# A minibinder against mitochondrial GTP:AMP phosphotransferase

The starting design was a 66-residue minibinder with two helices and three strands, which sat against its target mainly through the helices. The target was mitochondrial GTP:AMP phosphotransferase from Mandibulata. All structures and binding effects here were computed from modelled interfaces, and none was measured.

Target sequence: MLTKVFRMVMLGAPASGKGTISKRIVDKFGFVHISPGDMLRLNVVHNTELGKKAKKFMNEGKLVPDDIVMKCVLSRITEVGNKSWMLDGFPRTLAQAERLSASEPLHAVINLEVPHDVIIERVKGRWIHLPSGRVYNVGFNDPKVPGKDDVTGEDLVQRDDDKPEVVARRLQVYEEMLRPVLDYYQKQELITNFKGRTTAEIWPQVEKFLLEKTRSAVAKRV

Starting design: QKLVEDLIIVTANLAKQFGYDTDELYDKLKEIRDIDPDFTYRIYSKDGKNYLKVKWGGKEKEYEIF

The two are predicted to dock like this:
Amino acid sequence: MLTKVFRMVMLGAPASGKGTISKRIVDKFGFVHISPGDMLRLNVVHNTELGKKAKKFMNEGKLVPDDIVMKCVLSRITEVGNKSWMLDGFPRTLAQAERLSASEPLHAVINLEVPHDVIIERVKGRWIHLPSGRVYNVGFNDPKVPGKDDVTGEDLVQRDDDKPEVVARRLQVYEEMLRPVLDYYQKQELITNFKGRTTAEIWPQVEKFLLEKTRSAVAKRV
Amino acid sequence: QKLVEDLIIVTANLAKQFGYDTDELYDKLKEIRDIDPDFTYRIYSKDGKNYLKVKWGGKEKEYEIF
């Protein structure tokens, strides 16, 4: 483990391969993956005081206030201690980004940039067996019997949210939401954009960057 | 019962507020189904918005998500 904590944020659109890249970062560098959503979920399930407060807003159809989300983030960071970590799914607003920077100065923000047409094509042919989660891709991984799961023989469904116009709208909404956050980190010279069409193209860039950044942090200490 | 209801509520809200990847959303919904076999769900789009409709224990509810 490094003697200094490396603190980073990961950004990326839905279906950009962020989960795969995140897993590879954890596997290679040992960073603790912090998801504020997962922290809130655990608090609700365990009926903590924070979970009770969050659930009240959820029951009213309201967003969980930033104060509650930030307390989850900071509490988890304290719990992680001397280990390096990667935030995923936070910040999502300028206010959250500013509060995070004030509380835990970051070493890096990485942003995965996958062309929207690549994402749309990736999901276009996707069919799923809902009970099992098995996924088929027409033209690449076809079911043996059209429209049927290979294991159970049950019907496959195409998800309504995989339709091109729905995916395109989600990507647009995501980019509009994130713009202030991206601009903020750009002004702080913290953000690095990694462009590619596939995980295979993006990962070597991310790996090289993180090796250099973590090596530099270790070298600076001694 | 209470666990299933809590998991449904938190899953729907986190999908909206934190922008779950659609695959991650399905993983979380599968966790609920593993606890309650009578739990079913459907994700659909209407008027440019996405919705999660759930049924469990004779109850039914719909949430706007991402």

The binder's first helix lay along target Leu40, Arg41, Val44 and Met58. Its second helix formed salt bridges with target Asp38, Arg41, Arg126 and Arg159, and its strands reached the region from Asp160 to Arg170. Each mutant was built on, and compared with, the best design so far, called the incumbent.

## V10E

Relative to the incumbent, V10E was predicted to bind worse. Binder Val10, in the first helix, had rested against target Arg41, Val44 and Met58, whereas glutamate kept only Met58. The binder shifted, and its Leu3 and Leu7 left target Val45. A charged group was presumably a poor fit for this largely nonpolar patch, even with an arginine nearby. The mutation was dropped.

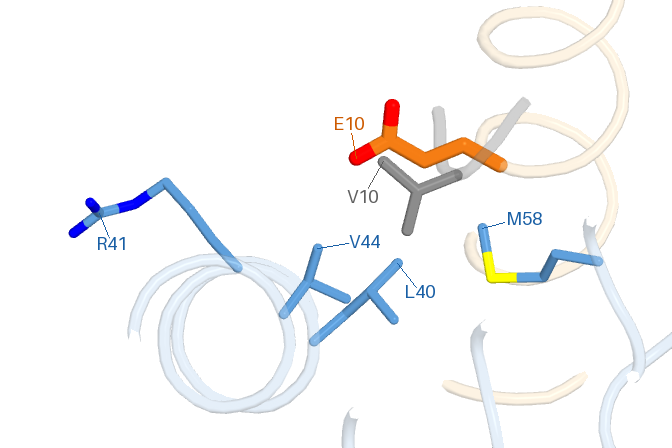
V10E near target Leu40, Arg41, Val44 and Met58, with the old side chain gray, the new one orange and target residues blue. Throughout, dashed lines are the polar contacts of just the one model drawn; the discussion ignores those that don't recur across predictions.

## Q17H, D21P and N50A

The predicted effect of Q17H, D21P and N50A was neither stronger nor weaker binding. At binder position 17, histidine traded glutamine's hydrogen bond to the target's Val64 backbone for one to Gly61, while staying against Leu63. Pro21 lost the loop's bond to the backbone of target Ala15, and strand position 50 remained peripheral. Binder Asn13 gained a bond to the backbone of target Lys62, so gains may have offset losses. The incumbent stayed.

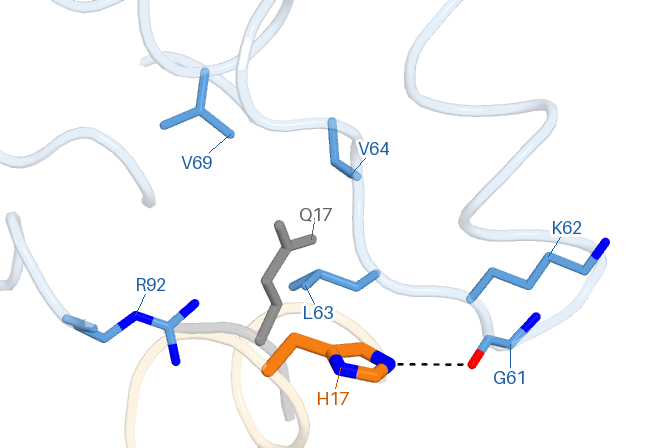
Q17H with target Gly61, Lys62, Leu63, Val64, Val69 and Arg92.

## L3Y, I9E and D23N

The interaction between the target and the L3Y, I9E, D23N mutant was predicted to suffer greatly. In the binder's first helix, Leu3 had touched target Val45 and Ile9 had touched Met58. In the second, Asp23 had paired with target Arg126 and Arg159. The mutant could not be placed reliably. Putting charge beside methionine and removing it from the arginines were both plausible costs, but neither was tested alone. All were discarded.

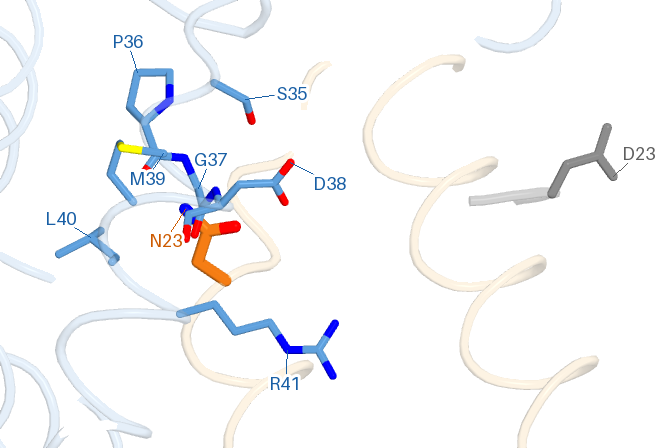
D23N, with the mutant laid onto the incumbent's pose, beside target residues Ser35 through Arg41.

## L14Y, Y26R and K28E

Compared with the incumbent, the L14Y, Y26R, K28E mutant was expected to bind far worse. Binder Leu14, in the first helix, had lain against target Gly37, Leu40 and Arg41. In the second helix, Tyr26 had covered target Ile128, Leu130 and Arg159, and Lys28 had paired with Asp38. No dependable pose emerged. Added bulk at 14 or like-charge repulsion at 26 or 28 could have been responsible, and none was kept.

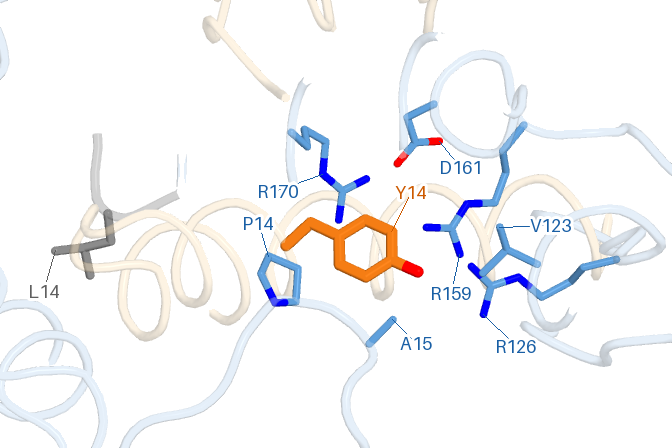
L14Y, with the mutant superimposed on the incumbent's pose, near target Pro14, Ala15, Val123, Arg126, Arg159, Asp161 and Arg170.

## E64Q

E64Q left predicted binding essentially unchanged. Binder position 64, in the third strand, had no lasting contact with the target as either glutamate or glutamine, so its charge apparently mattered little. The incumbent stayed.

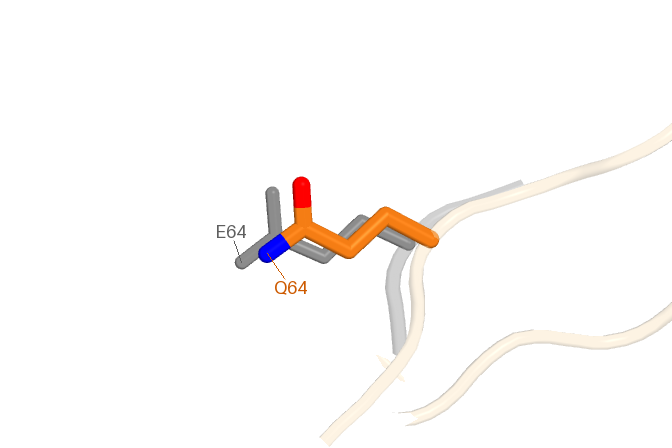
E64Q, with no target residue close enough to be drawn.

## F18A, D21N and K30R

The interaction with the F18A, D21N, K30R mutant was expected to suffer. Binder Phe18, in the first helix, had nestled against target Leu40 and Val69. Asp21 had bonded to the target's Ala15 backbone, while Lys30 in the second helix only grazed Ser132. The mutant's placement was uncertain. Losing the ring was the natural suspect, since alanine fills little of a hydrophobic site, but it was not isolated. The set was dropped.

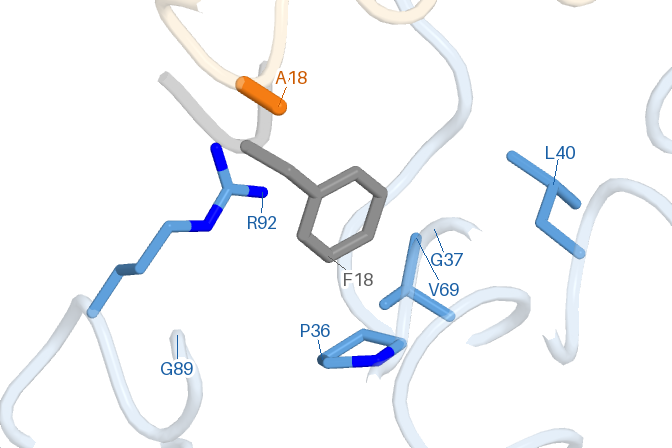
F18A with target Pro36, Gly37, Leu40, Val69, Gly89 and Arg92.

## T22F, K28Y and I43L

Relative to the incumbent, the T22F, K28Y, I43L mutant was predicted to bind about the same. In the binder's second helix, Phe22 gave up threonine's hydrogen bond to target Arg159 and leaned on Asp161 and Arg170. Tyr28 replaced the salt bridge to target Asp38 with a hydrogen bond, also removing a positive charge from beside Arg41. Leu43, in the first strand, lost hold of target Asp161. These exchanges may have balanced out, and none was adopted.

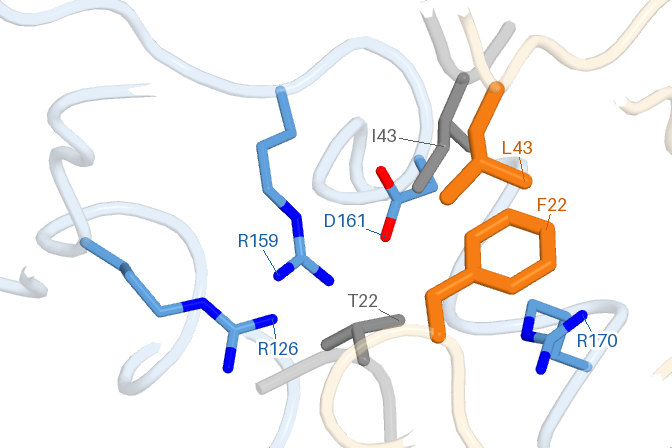
T22F and I43L with target Arg126, Arg159, Asp161 and Arg170.

## L14Q

The computed effect of L14Q was stronger binding. Binder Leu14 had only packed against target Gly37, Leu40 and Arg41. Glutamine stayed against Gly37 and hydrogen-bonded to both its backbone and Arg41. Glycine leaves the main chain accessible, so the amide plausibly satisfied polar groups that leucine could only cover. Although binder Val10 lost touch with target Val44, this mutant became the incumbent.

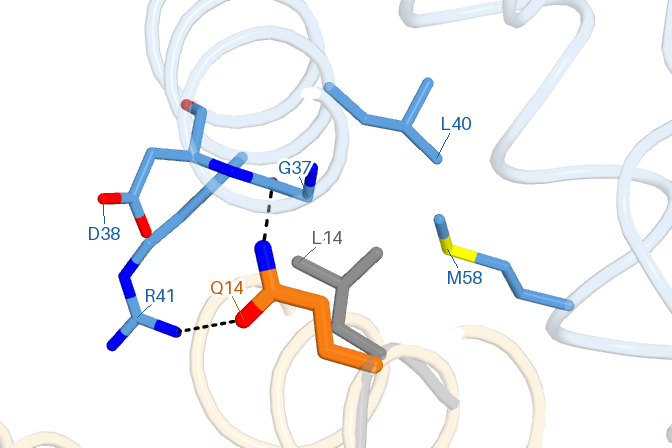
L14Q with target Gly37, Asp38, Leu40, Arg41 and Met58.

## I9L and Q14N

The interaction was predicted to benefit from I9L and Q14N together. Binder Leu9 reached target Lys55 and Asn59 in addition to Met58. The shorter Asn14 kept the bond to the target's Gly37 backbone but not the one to Arg41. Binder Val10 gained target Leu40 and recovered Val44, and the backbone of binder Tyr20 bonded to target Arg170. The first helix seemed to sit more snugly, though the credit could not be divided. Both mutations were carried forward.

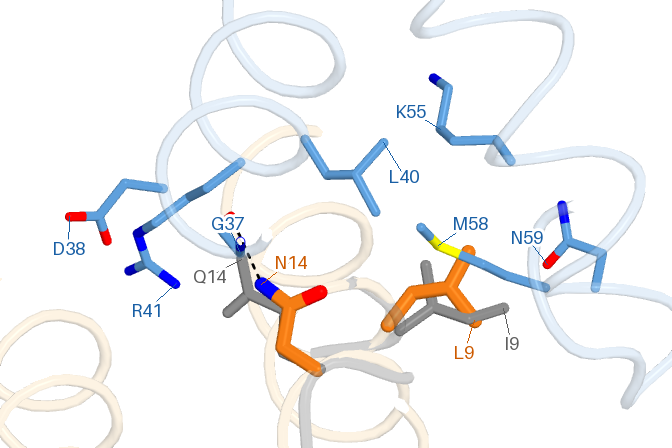
Q14N and I9L with target Gly37, Asp38, Leu40, Arg41, Lys55, Met58 and Asn59.

## D6N, L7I and N14K

Against the incumbent, the D6N, L7I, N14K mutant was predicted to bind far worse. Along the binder's first helix, Asp6 had formed a salt bridge with target Lys55, Leu7 had touched Arg41 and Val45, and Asn14 had bonded to Gly37. The model found no trustworthy arrangement. Losing the salt bridge and bringing a long cation toward target Arg41 were both possible causes. The incumbent stayed.

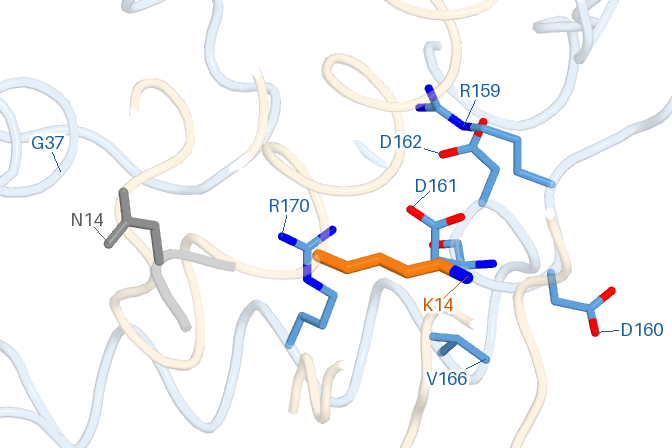
N14K, with the mutant laid onto the incumbent's pose, near target Gly37, Arg159, Asp160, Asp161, Asp162, Val166 and Arg170.

## Y20L, I43V and N50E

Y20L, I43V and N50E together were expected to strengthen binding. In the binder's second strand, Asn50 had merely brushed the target, but Glu50 packed against target Val166 and Arg170 and formed a salt bridge with the latter. Leu20 lost the loop's backbone bond to that arginine, while Val43 stayed against target Asp161. Binder Tyr26 and Ser45 gained hydrogen bonds to target Asp161 and Asp160, respectively. The new charge pair offered an attractive explanation, although it was not tested alone. This mutant became the incumbent.

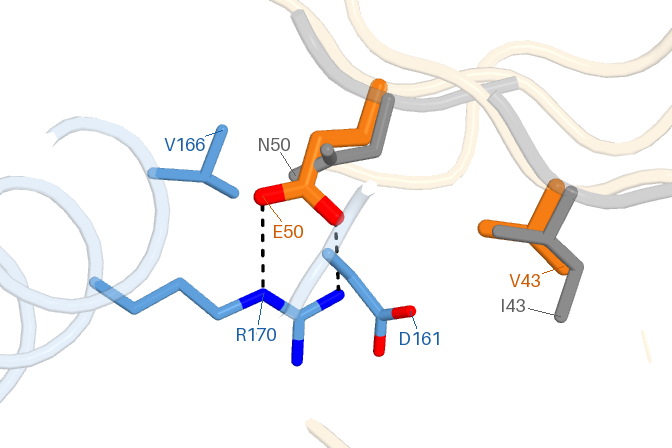
N50E and I43V with target Asp161, Val166 and Arg170.

## N14D

The predicted interaction was essentially unaffected by N14D. Binder Asp14 lost the hydrogen bond to the target's Gly37 backbone and sat near the like-charged Asp38, but formed a salt bridge with Arg41. Binder Glu31 lost its own bridge to that arginine, so the charge pairing appeared to move rather than grow. Asn14 was retained.

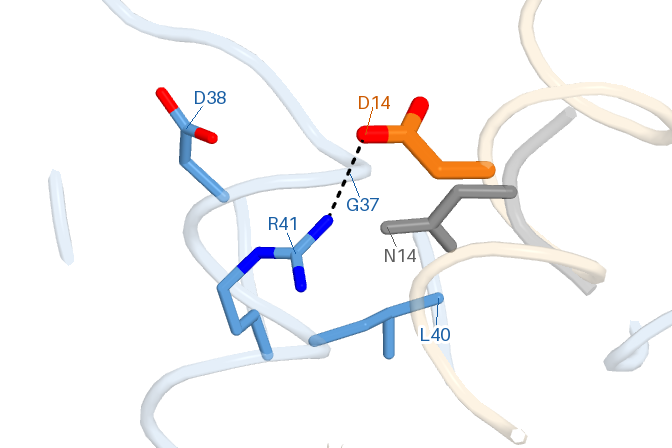
N14D with target Gly37, Asp38, Leu40 and Arg41.

## I8V, T22S and R33K

Relative to the incumbent, the I8V, T22S, R33K mutant was expected to bind about equally well. Binder position 8, in the first helix, stayed clear of the target. Ser22 kept a hydroxyl bonded to target Arg159 and added a bond to Asp161. Lys33, in the second helix, let go of target Pro131, and binder Ser45 lost its bonds to target Asp160. These conservative swaps apparently offered no net gain and were not kept.

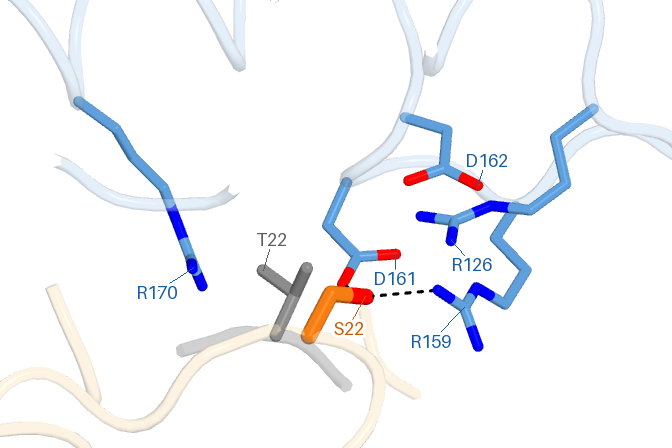
T22S with target Arg126, Arg159, Asp161, Asp162 and Arg170.

## N14Y, E31D and Y41W

The predicted effect of N14Y, E31D and Y41W was weaker binding. Binder Tyr14 touched target Gly37 without bonding to its backbone. Asp31 preserved the second helix's salt bridge with target Arg41. In the first strand, Trp41 lost both tyrosine's packing against target Leu130 and its hydrogen bond to that backbone. Either larger ring may have fitted poorly, and the set was discarded.

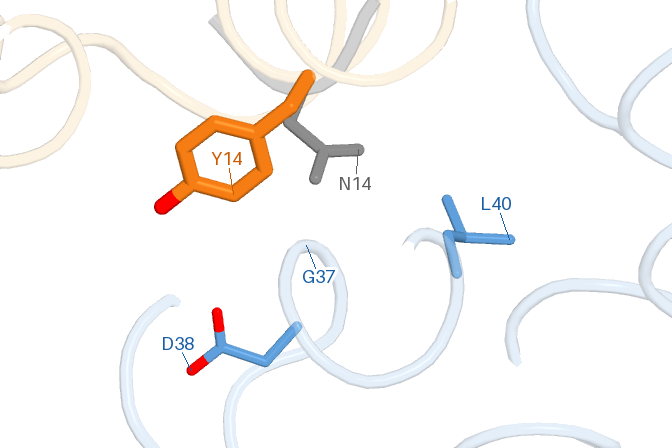
N14Y with target Gly37, Asp38 and Leu40.

## S45T

The interaction with the S45T mutant was predicted to be much the same. In the binder's first strand, threonine kept the main-chain bond to target Asp160 but exchanged serine's side-chain bond for packing, apparently an even trade. Ser45 was retained.

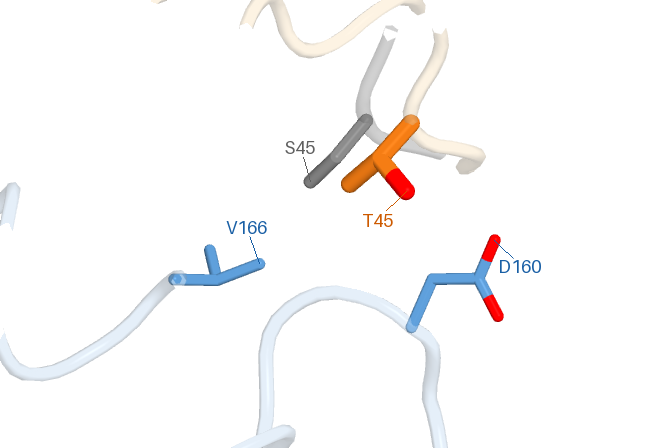
S45T with target Asp160 and Val166.

## The final design

The best design carried I9L, L14N, Y20L, I43V and N50E. It was predicted to bind far better than the start, with a confidently modelled interface.

Final design: QKLVEDLILVTANNAKQFGLDTDELYDKLKEIRDIDPDFTYRVYSKDGKEYLKVKWGGKEKEYEIF

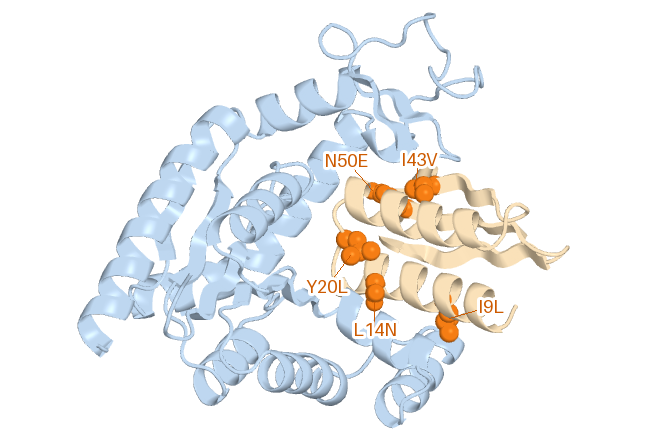
The final complex, with the target pale blue, the binder pale orange and side chains that differ from the start as orange spheres.

## What this target wants from a binder

The predictions favored a first helix with nonpolar side chains at binder positions 9, 10 and 18, facing target Leu40, Val44, Met58 and Val69. At position 14, beside target Gly37, they favored a compact polar residue: glutamine improved on leucine, and asparagine and aspartate performed alike.

Around this core, the favored design paired binder Asp6 with target Lys55, Asp23 with Arg126 and Arg159, and Glu50 with Arg170. Binder Tyr26 and Tyr41 covered target Leu130 while supplying hydrogen bonds. These roles were inferred from contacts and combined mutations. Binder positions 17, 22, 45 and 64 appeared more tolerant.

The clearest thing to avoid was glutamate at binder position 10. The predictions also argued against tyrosine or lysine at 14, alanine at 18 and removing the acids at 6 and 23, although each of those was seen only alongside other mutations.